The surface this binder covers is a mostly helical patch of SPINDLY, a UDP-N-acetylglucosamine--peptide N-acetylglucosaminyltransferase from Salvia splendens. Tyrosines and aliphatic side chains lie among glutamines and charged residues, with a short loop between helices. The binder is a 116-residue nanobody. Every structure and binding effect described here is a computational prediction, not a measurement.

Target sequence: MYQKALKADPTYKLAAECLAIVLTDLGTSLKLAGNTQEGIQKYYEAVKIDPHYDPAYYNLGVVYSEMMQYDTTLNCYEKAAIERPMYVEAYCNMGVIYKNRGDLESAIAYV

Starting nanobody: EVQLVESGGGLVQAGGSLRLSCAASGSISNIIEMGWYRQAPGKQRVVVASIFGEGGTYYSNSVKGRFTISRDNAKNTVYLQMNSLKPEDTAVYYCWLVDVDFNDYWGQGTQVTVSS

Backbone model:
């Protein structure tokens, strides 16, 4: 109940956007330092606080691609592309995954 | 609604073993990751081990080589085999999962106590 009232506040929305940026940057720093799972957890926190923050979805896609979790990677890039039209990097990476799977129809759709 | 039910906790002497189970039920979307967190007294909840949707596992450095995570997809159940237990493994262990929409779900927690 209190959380619903806070979410309607324009100041809360701005604070959530700022926190999502910080959490995503922290997640990337943790991943680069070799603490990949802790980095993933920060990306999860970022998308929970701001479900529209496309860089967190994109960065989740990158880390899951590095872990060879390609179905999850595609899901993450699709969510990033929903939030940011013409997300060239997300579409290109999805195309590569489909190409590597031999799904040329889907690969062409994203090029 | 997704529900997570943990079992298998308890009291064990150092060097002993326990096996935790967590059964997921309800309207479960495809799972990205599921596994175990633990929270020792006065400490933050931290990841112990997880297993990913297309295979692959993660273990924290403190449990690597001693703990084994596994899953039974037919039962939507994840297991944590805990061997060579130490007093510092004493914590509440929480089952946890994340679905493809990034909704997370947590169990109630099960106490694991390792006595010296």
């Amino acid at each position: 109940m209190y959380q619903k009232a806070l979410k309607a506040d324009p100041t809360y929305k701005l604070a959530a956007e700022c926190l999502a940026i910080v959490l995503t940057d922290l997640g990337t720093s943790l991943k680069l330092a070799g603490n990949t799972q802790e980095g993933i957890q920060k990306y999860y926190e970022a998308v929970k606080i701001d479900p529209h923050y496309d860089p967190a979805y994109y960065n989740l896609g990158v880390v899951y691609s590095e872990m060879m979790q390609y179905d999850t990677t595609l899901n993450c890039y699709e969510k990033a592309a929903i939030e940011r039209p013409m997300y060239v990097e997300a579409y290109c990476n999805m195309g590569v995954i489909y190409k590597n799977r031999g799904d040329l129809e889907s690969a062409i759709a994203y090029v | 609604e997704v529900q997570l039910v943990e079992s298998g906790g308890g009291l064990v002497q150092a060097g002993g073993s326990l096996r935790l189970s967590c059964a997921a039920s309800g309207s479960i979307s495809n799972i990205i990751e599921m596994g175990w967190y633990r929270q020792a007294p006065g400490k933050q909840r931290v990841v112990v081990a997880s297993i990913f949707g297309e295979g692959g596992t993660y273990y924290s450095n403190s449990v690597k080589g001693r703990f084994t995570i596994s899953r039974d997809n037919a039962k939507n159940t994840v297991y944590l085999q805990m061997n060579s237990l130490k007093p510092e493994d004493t914590a509440v262990y929480y089952c946890w999962l994340v679905d493809v929409d990034f909704n997370d779900y947590w169990g109630q927690g099960t106490q694991v106590t390792v006595s010296s």

Numbering runs sequentially along each chain, without an antibody scheme. At the start, the binder's CDR3 loop sets F102 against target Y44, V47, Y57, L60, C76 and K79, while binder D101 and D104 form salt bridges with target K79 and K48. CDR2 lies around target Q69, and CDR1 and the framework reach target residues including Q37 and Q41.

The first step swaps two CDR2 glycines, G53P and G55L. Relative to the start, the pair is predicted to strongly disfavor complex formation. Both glycines only graze target Q69, and the variant cannot be placed reliably on the target. The loop may need backbone shapes that proline or leucine resists, though neither swap is tested alone.

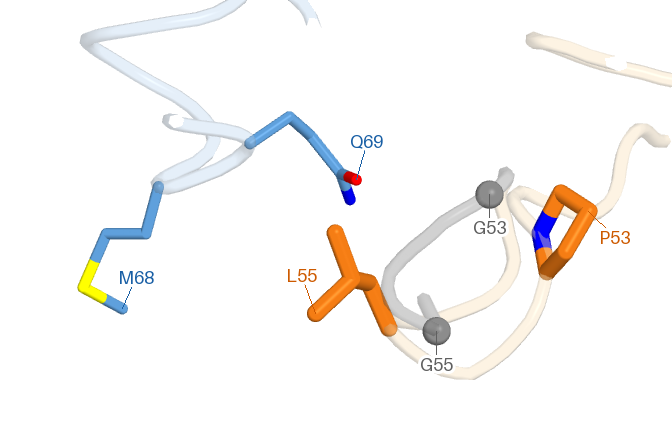
G53P and G55L beside target M68 and Q69, with old side chains in gray, new ones in orange and target residues in blue. Each close-up shows one of several predicted models, with close polar atoms joined by dashes; a bond that most other predictions lack is treated as absent in the text.

For S50K with G53D, also in CDR2, predicted binding is level with the start, which stays in place. The long lysine hydrogen bonds to target Q37 and rests against it, where serine hardly reached. However, binder E33 and V47 lose their contacts with that glutamine, so the changes may cancel. Binder D53 just brushes target Q69.

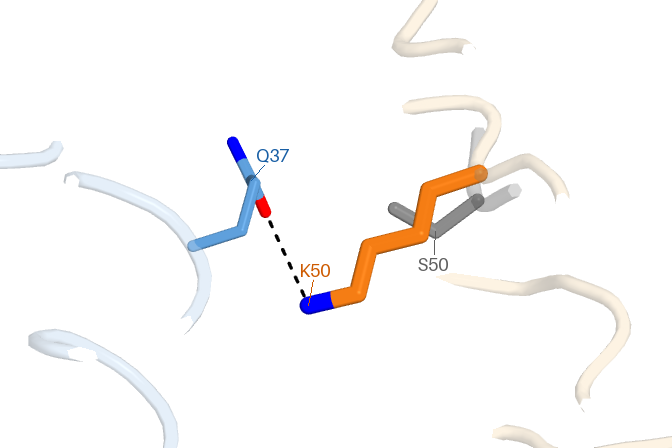
S50K beside target Q37.

Introducing E54S in CDR2 and F102Y in CDR3 is a large setback for predicted binding. The glutamate had hydrogen bonded to the backbone of target Y70 and D71, and the phenylalanine occupied a largely hydrophobic pocket. No dependable bound structure emerges. Serine may be too short, or the added hydroxyl may suit the pocket poorly.

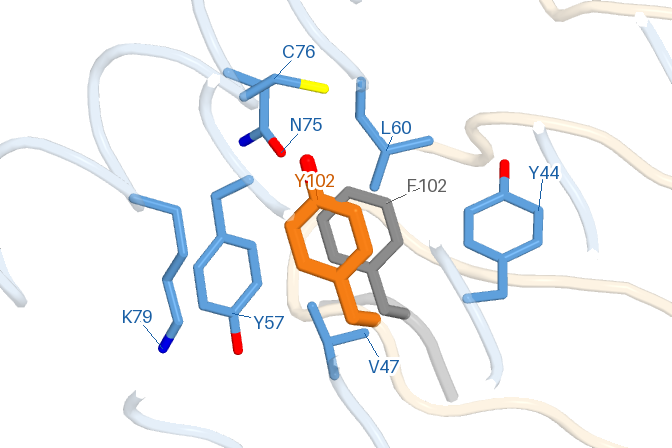
F102Y among target Y44, V47, Y57, L60, N75, C76 and K79.

The computed verdict on E33H in CDR1 with F52L in CDR2 is weaker binding. Histidine gives up the glutamate's hydrogen bonds to target Q37 and Y44, instead bonding to target Y64 and touching I40. Leucine keeps the phenylalanine's target neighbors, Y64, M67 and Q69, but may cover them less well than a flat ring does.

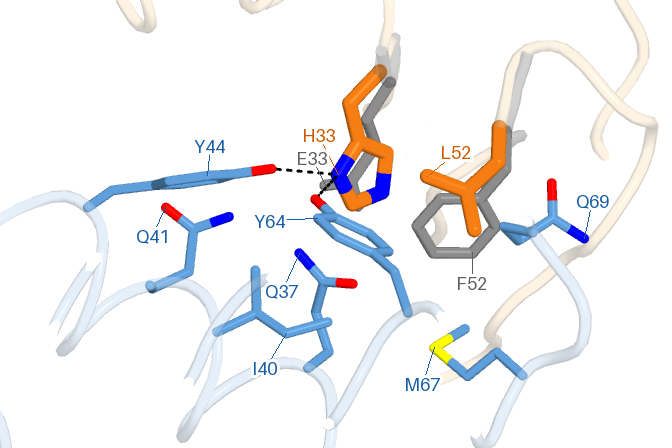
E33H and F52L with target Q37, I40, Y44, Y64, M67 and Q69.

Compared with the start, F52M plus F102A is expected to strongly disfavor the complex. Both binder rings disappear, and the model finds no convincing placement. Alanine's lone methyl would leave the pocket around target Y57 and L60 mostly empty, a plausible cause, although methionine may contribute.

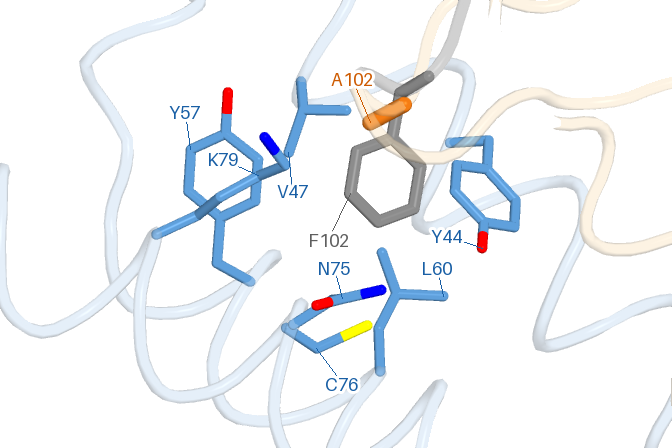
F102A among target Y44, V47, Y57, L60, C76 and K79.

With Y58D in CDR2 and V100K in CDR3, the predicted result is parity, and neither swap is kept. Aspartate largely gives up the tyrosine's contact with target Q37. Binder position 100 still hydrogen bonds to target N75, because that bond uses the binder's backbone.

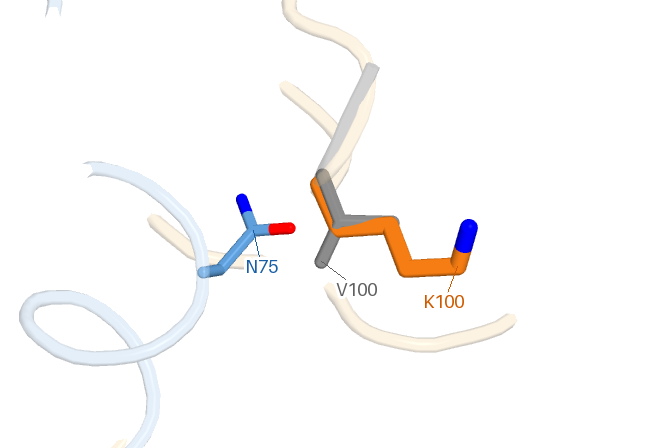
V100K beside target N75.

Bringing F52Y and Y59L into CDR2 improves predicted binding, and this becomes the best design so far. Tyrosine preserves the ring's packing against target Y64, M67 and Q69 and adds a hydrogen bond to target Q37. Binder E33 also gains a bond to target Y64. Binder position 59 makes no lasting contact before or after, so the tyrosine is the likelier explanation, though the two are not separated.

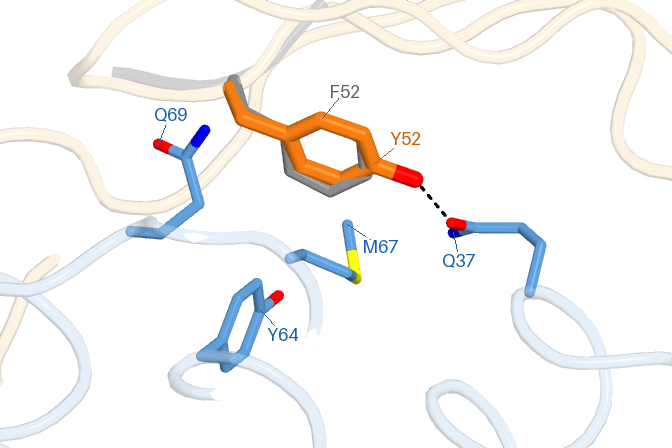
F52Y with target Q37, Y64, M67 and Q69.

The verdict on G55E with V100Y is that modelled binding worsens. Both positions keep their backbone hydrogen bonds, to target Q69 and N75 respectively, and the larger side chains add no new partners. Meanwhile binder Y52 loses its bond to target Q37, and binder E54 lets go of target Y70, suggesting that CDR2 shifts.

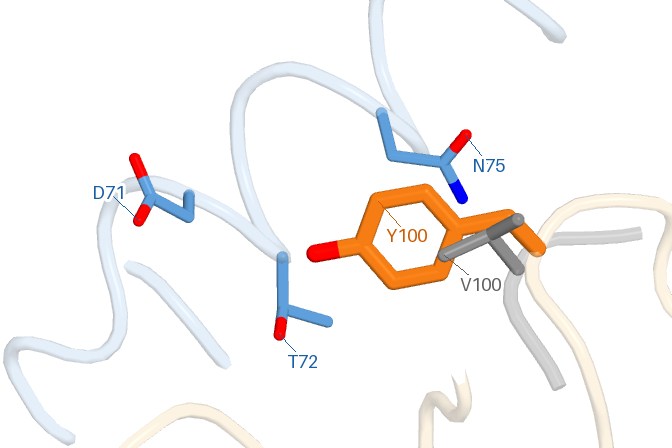
V100Y near target D71, T72 and N75.

Relative to the best design so far, G53S with V100K is predicted to favor complex formation, and both swaps carry forward. Serine hydrogen bonds to target T72, which glycine did not reach, and binder E54 gains a bond to that threonine's backbone. Lysine keeps the backbone bond to target N75. Since V100K appeared earlier in a neutral pair, the small polar serine is the more probable contributor.

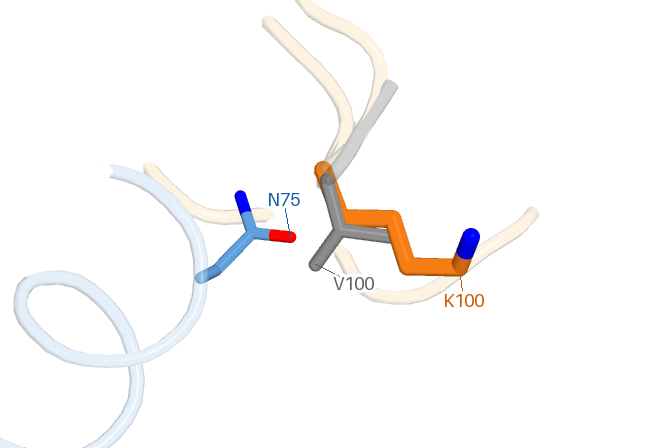
V100K next to target N75.

For F102Y with D104Q in CDR3, the result is a large loss in predicted binding. Tyrosine keeps most of the pocket contacts and hydrogen bonds to target N75, but loses target V47. Neutral glutamine forfeits the salt bridge to target K48. Either could be costly, and both pairs containing F102Y have fared badly.

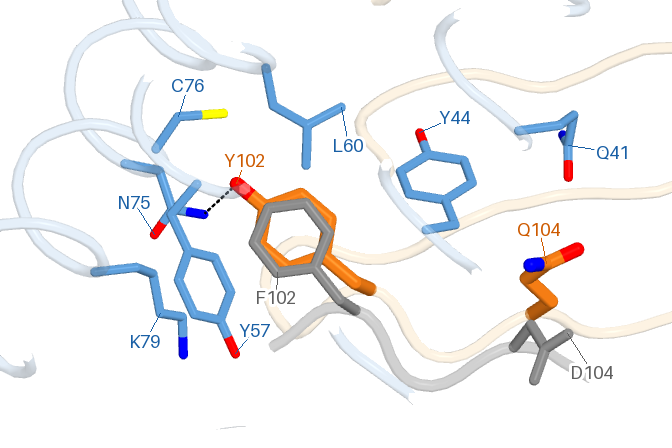
F102Y and D104Q with target Q41, Y44, Y57, L60, N75, C76 and K79.

Introduced together, Y52F and K100P are a setback for computed binding. Removing the hydroxyl removes the bond to target Q37, and binder E33 loses its bond to target Y64. Proline retains the backbone bond to target N75, but its rigidity may disturb CDR3, where binder W96 loses contact with target Q41.

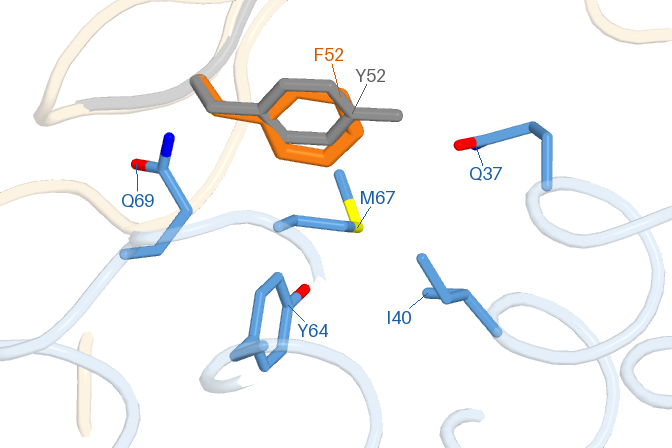
Y52F with target Q37, I40, Y64, M67 and Q69.

The verdict on E33P with Y58D is improved predicted binding, making this the best design so far. Proline trades hydrogen bonds to target Q37, Y44 and Y64 for packing against the Y44 ring, and aspartate lies against target Q37 as tyrosine did. Binder S50 gains a backbone bond to target Q37, while framework Y37 and V47 settle against target Q41 and E38.

The gain comes despite losing the bond from binder Y52 to target Q37 and the salt bridge from binder D101 to target K79. Perhaps compact proline lets the surfaces fit closer and avoids the cost of stripping water from a charged group.

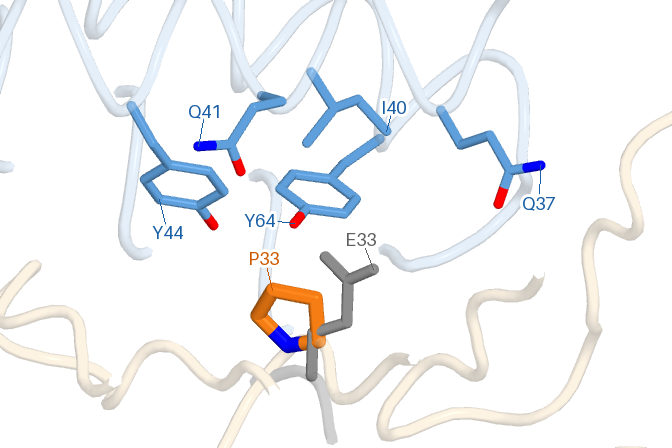
E33P among target Q37, I40, Q41, Y44 and Y64.

Against that design, S50G with D58N in CDR2 is predicted to strongly disfavor the complex. Glycine loses the serine's hydrogen bonds and packing with target Q37, and binder E54 loses its bonds to target T72. Asparagine reaches further across the target, to T36 and M67, and binder E54 finds a salt bridge with target R101. These additions apparently cannot replace what is lost.

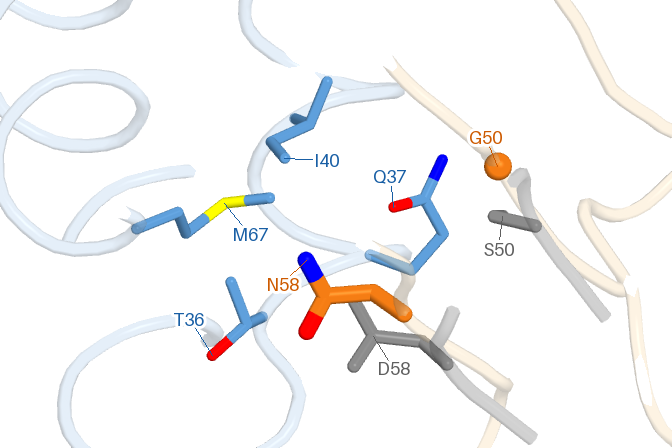
S50G and D58N with target T36, Q37, I40 and M67.

For P33K in CDR1 with V98D in CDR3, expected binding falls sharply. Both original residues rest against target Y44, and the variant has no trustworthy bound arrangement. Charged groups are probably poor substitutes for nonpolar contact with that ring.

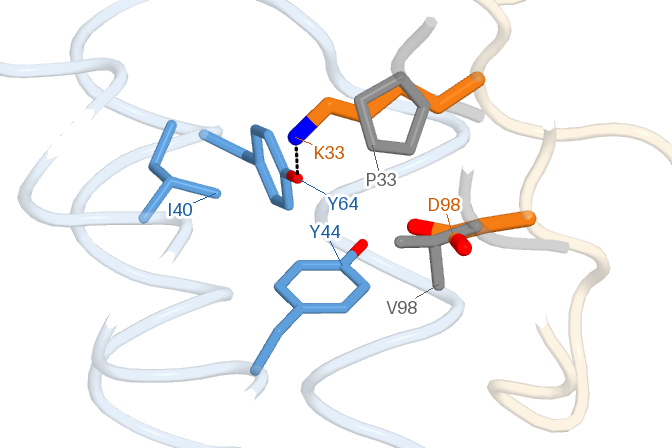
P33K and V98D near target I40, Y44 and Y64.

Putting Y52F and F102L into the binder is a major setback for predicted binding. The new contacts cannot be read because the placement is uncertain. Binder F52 was compatible with a bound structure in earlier designs, so suspicion falls on leucine, which is hydrophobic but may be too small to span the pocket from target Y44 to C76.

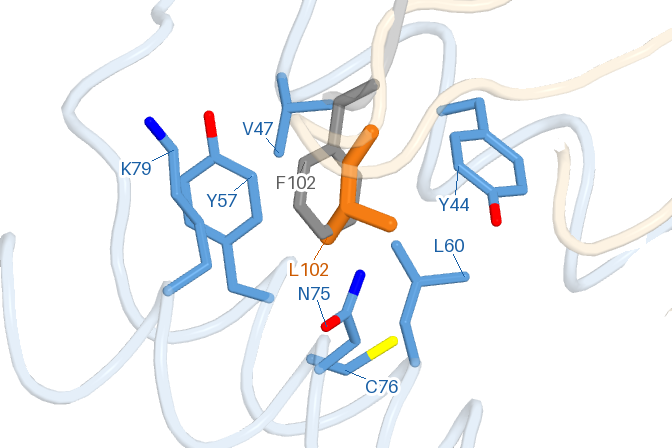
F102L among target Y44, V47, Y57, L60, C76 and K79.

The computed verdict on G55R with K100D is much weaker binding. The backbone bonds to target Q69 and N75 survive, so local contacts do not explain the drop. Further away, binder P33 parts from target Y44, binder Y52 from target I40, and binder S50 loses its backbone bond to target Q37, which suggests a shifted fit.

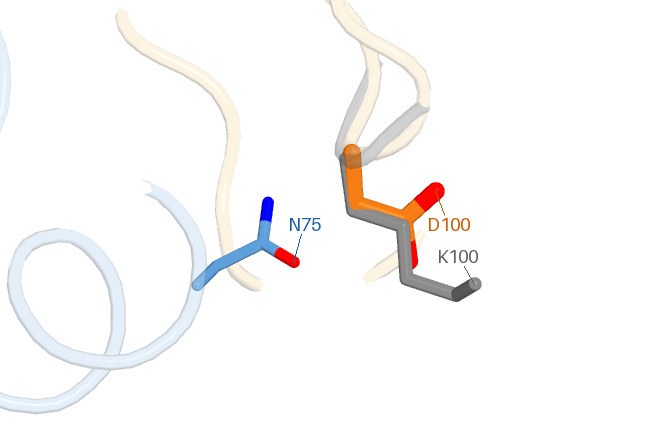
K100D beside target N75.

The best design overall carries E33P, F52Y, G53S, Y58D, Y59L and V100K. It is predicted to bind far better than the start, with a confidently modelled interface.

Final nanobody: EVQLVESGGGLVQAGGSLRLSCAASGSISNIIPMGWYRQAPGKQRVVVASIYSEGGTDLSNSVKGRFTISRDNAKNTVYLQMNSLKPEDTAVYYCWLVDKDFNDYWGQGTQVTVSS

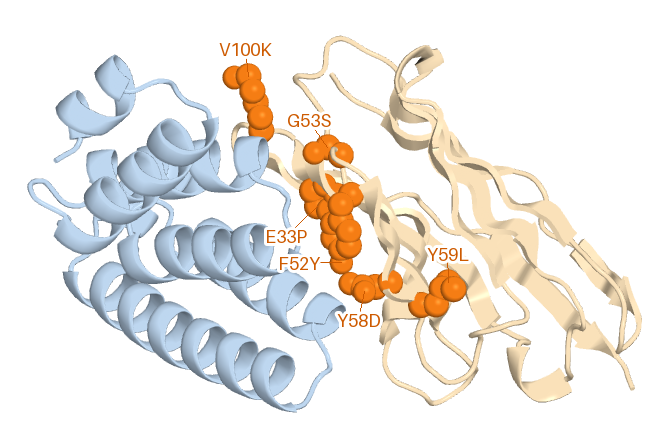
The whole final complex, with the target in pale blue, the binder in pale orange and side chains that differ from the start as orange spheres.

Against this target, the predictions favor phenylalanine at binder position 102, filling the pocket around target Y44, Y57, L60 and C76. They favor compact nonpolar binder residues, P33 and V98, against target Y44, and tyrosine at binder position 52 across target I40, Y64, M67 and Q69. Around this core, they favor small hydrogen bonding side chains, with binder S50 at target Q37 and binder S53 at target T72. Binder E54 holds the target backbone from Y70 to T72, and binder D104 pairs with target K48.

Because the swaps come in pairs, each individual preference is an inference. Still, the predictions argue against replacing binder F102, neutralizing D104, trimming S50 to glycine, enlarging G55, or charging positions 33 and 98 together. They reward a good overall fit more consistently than any single added hydrogen bond.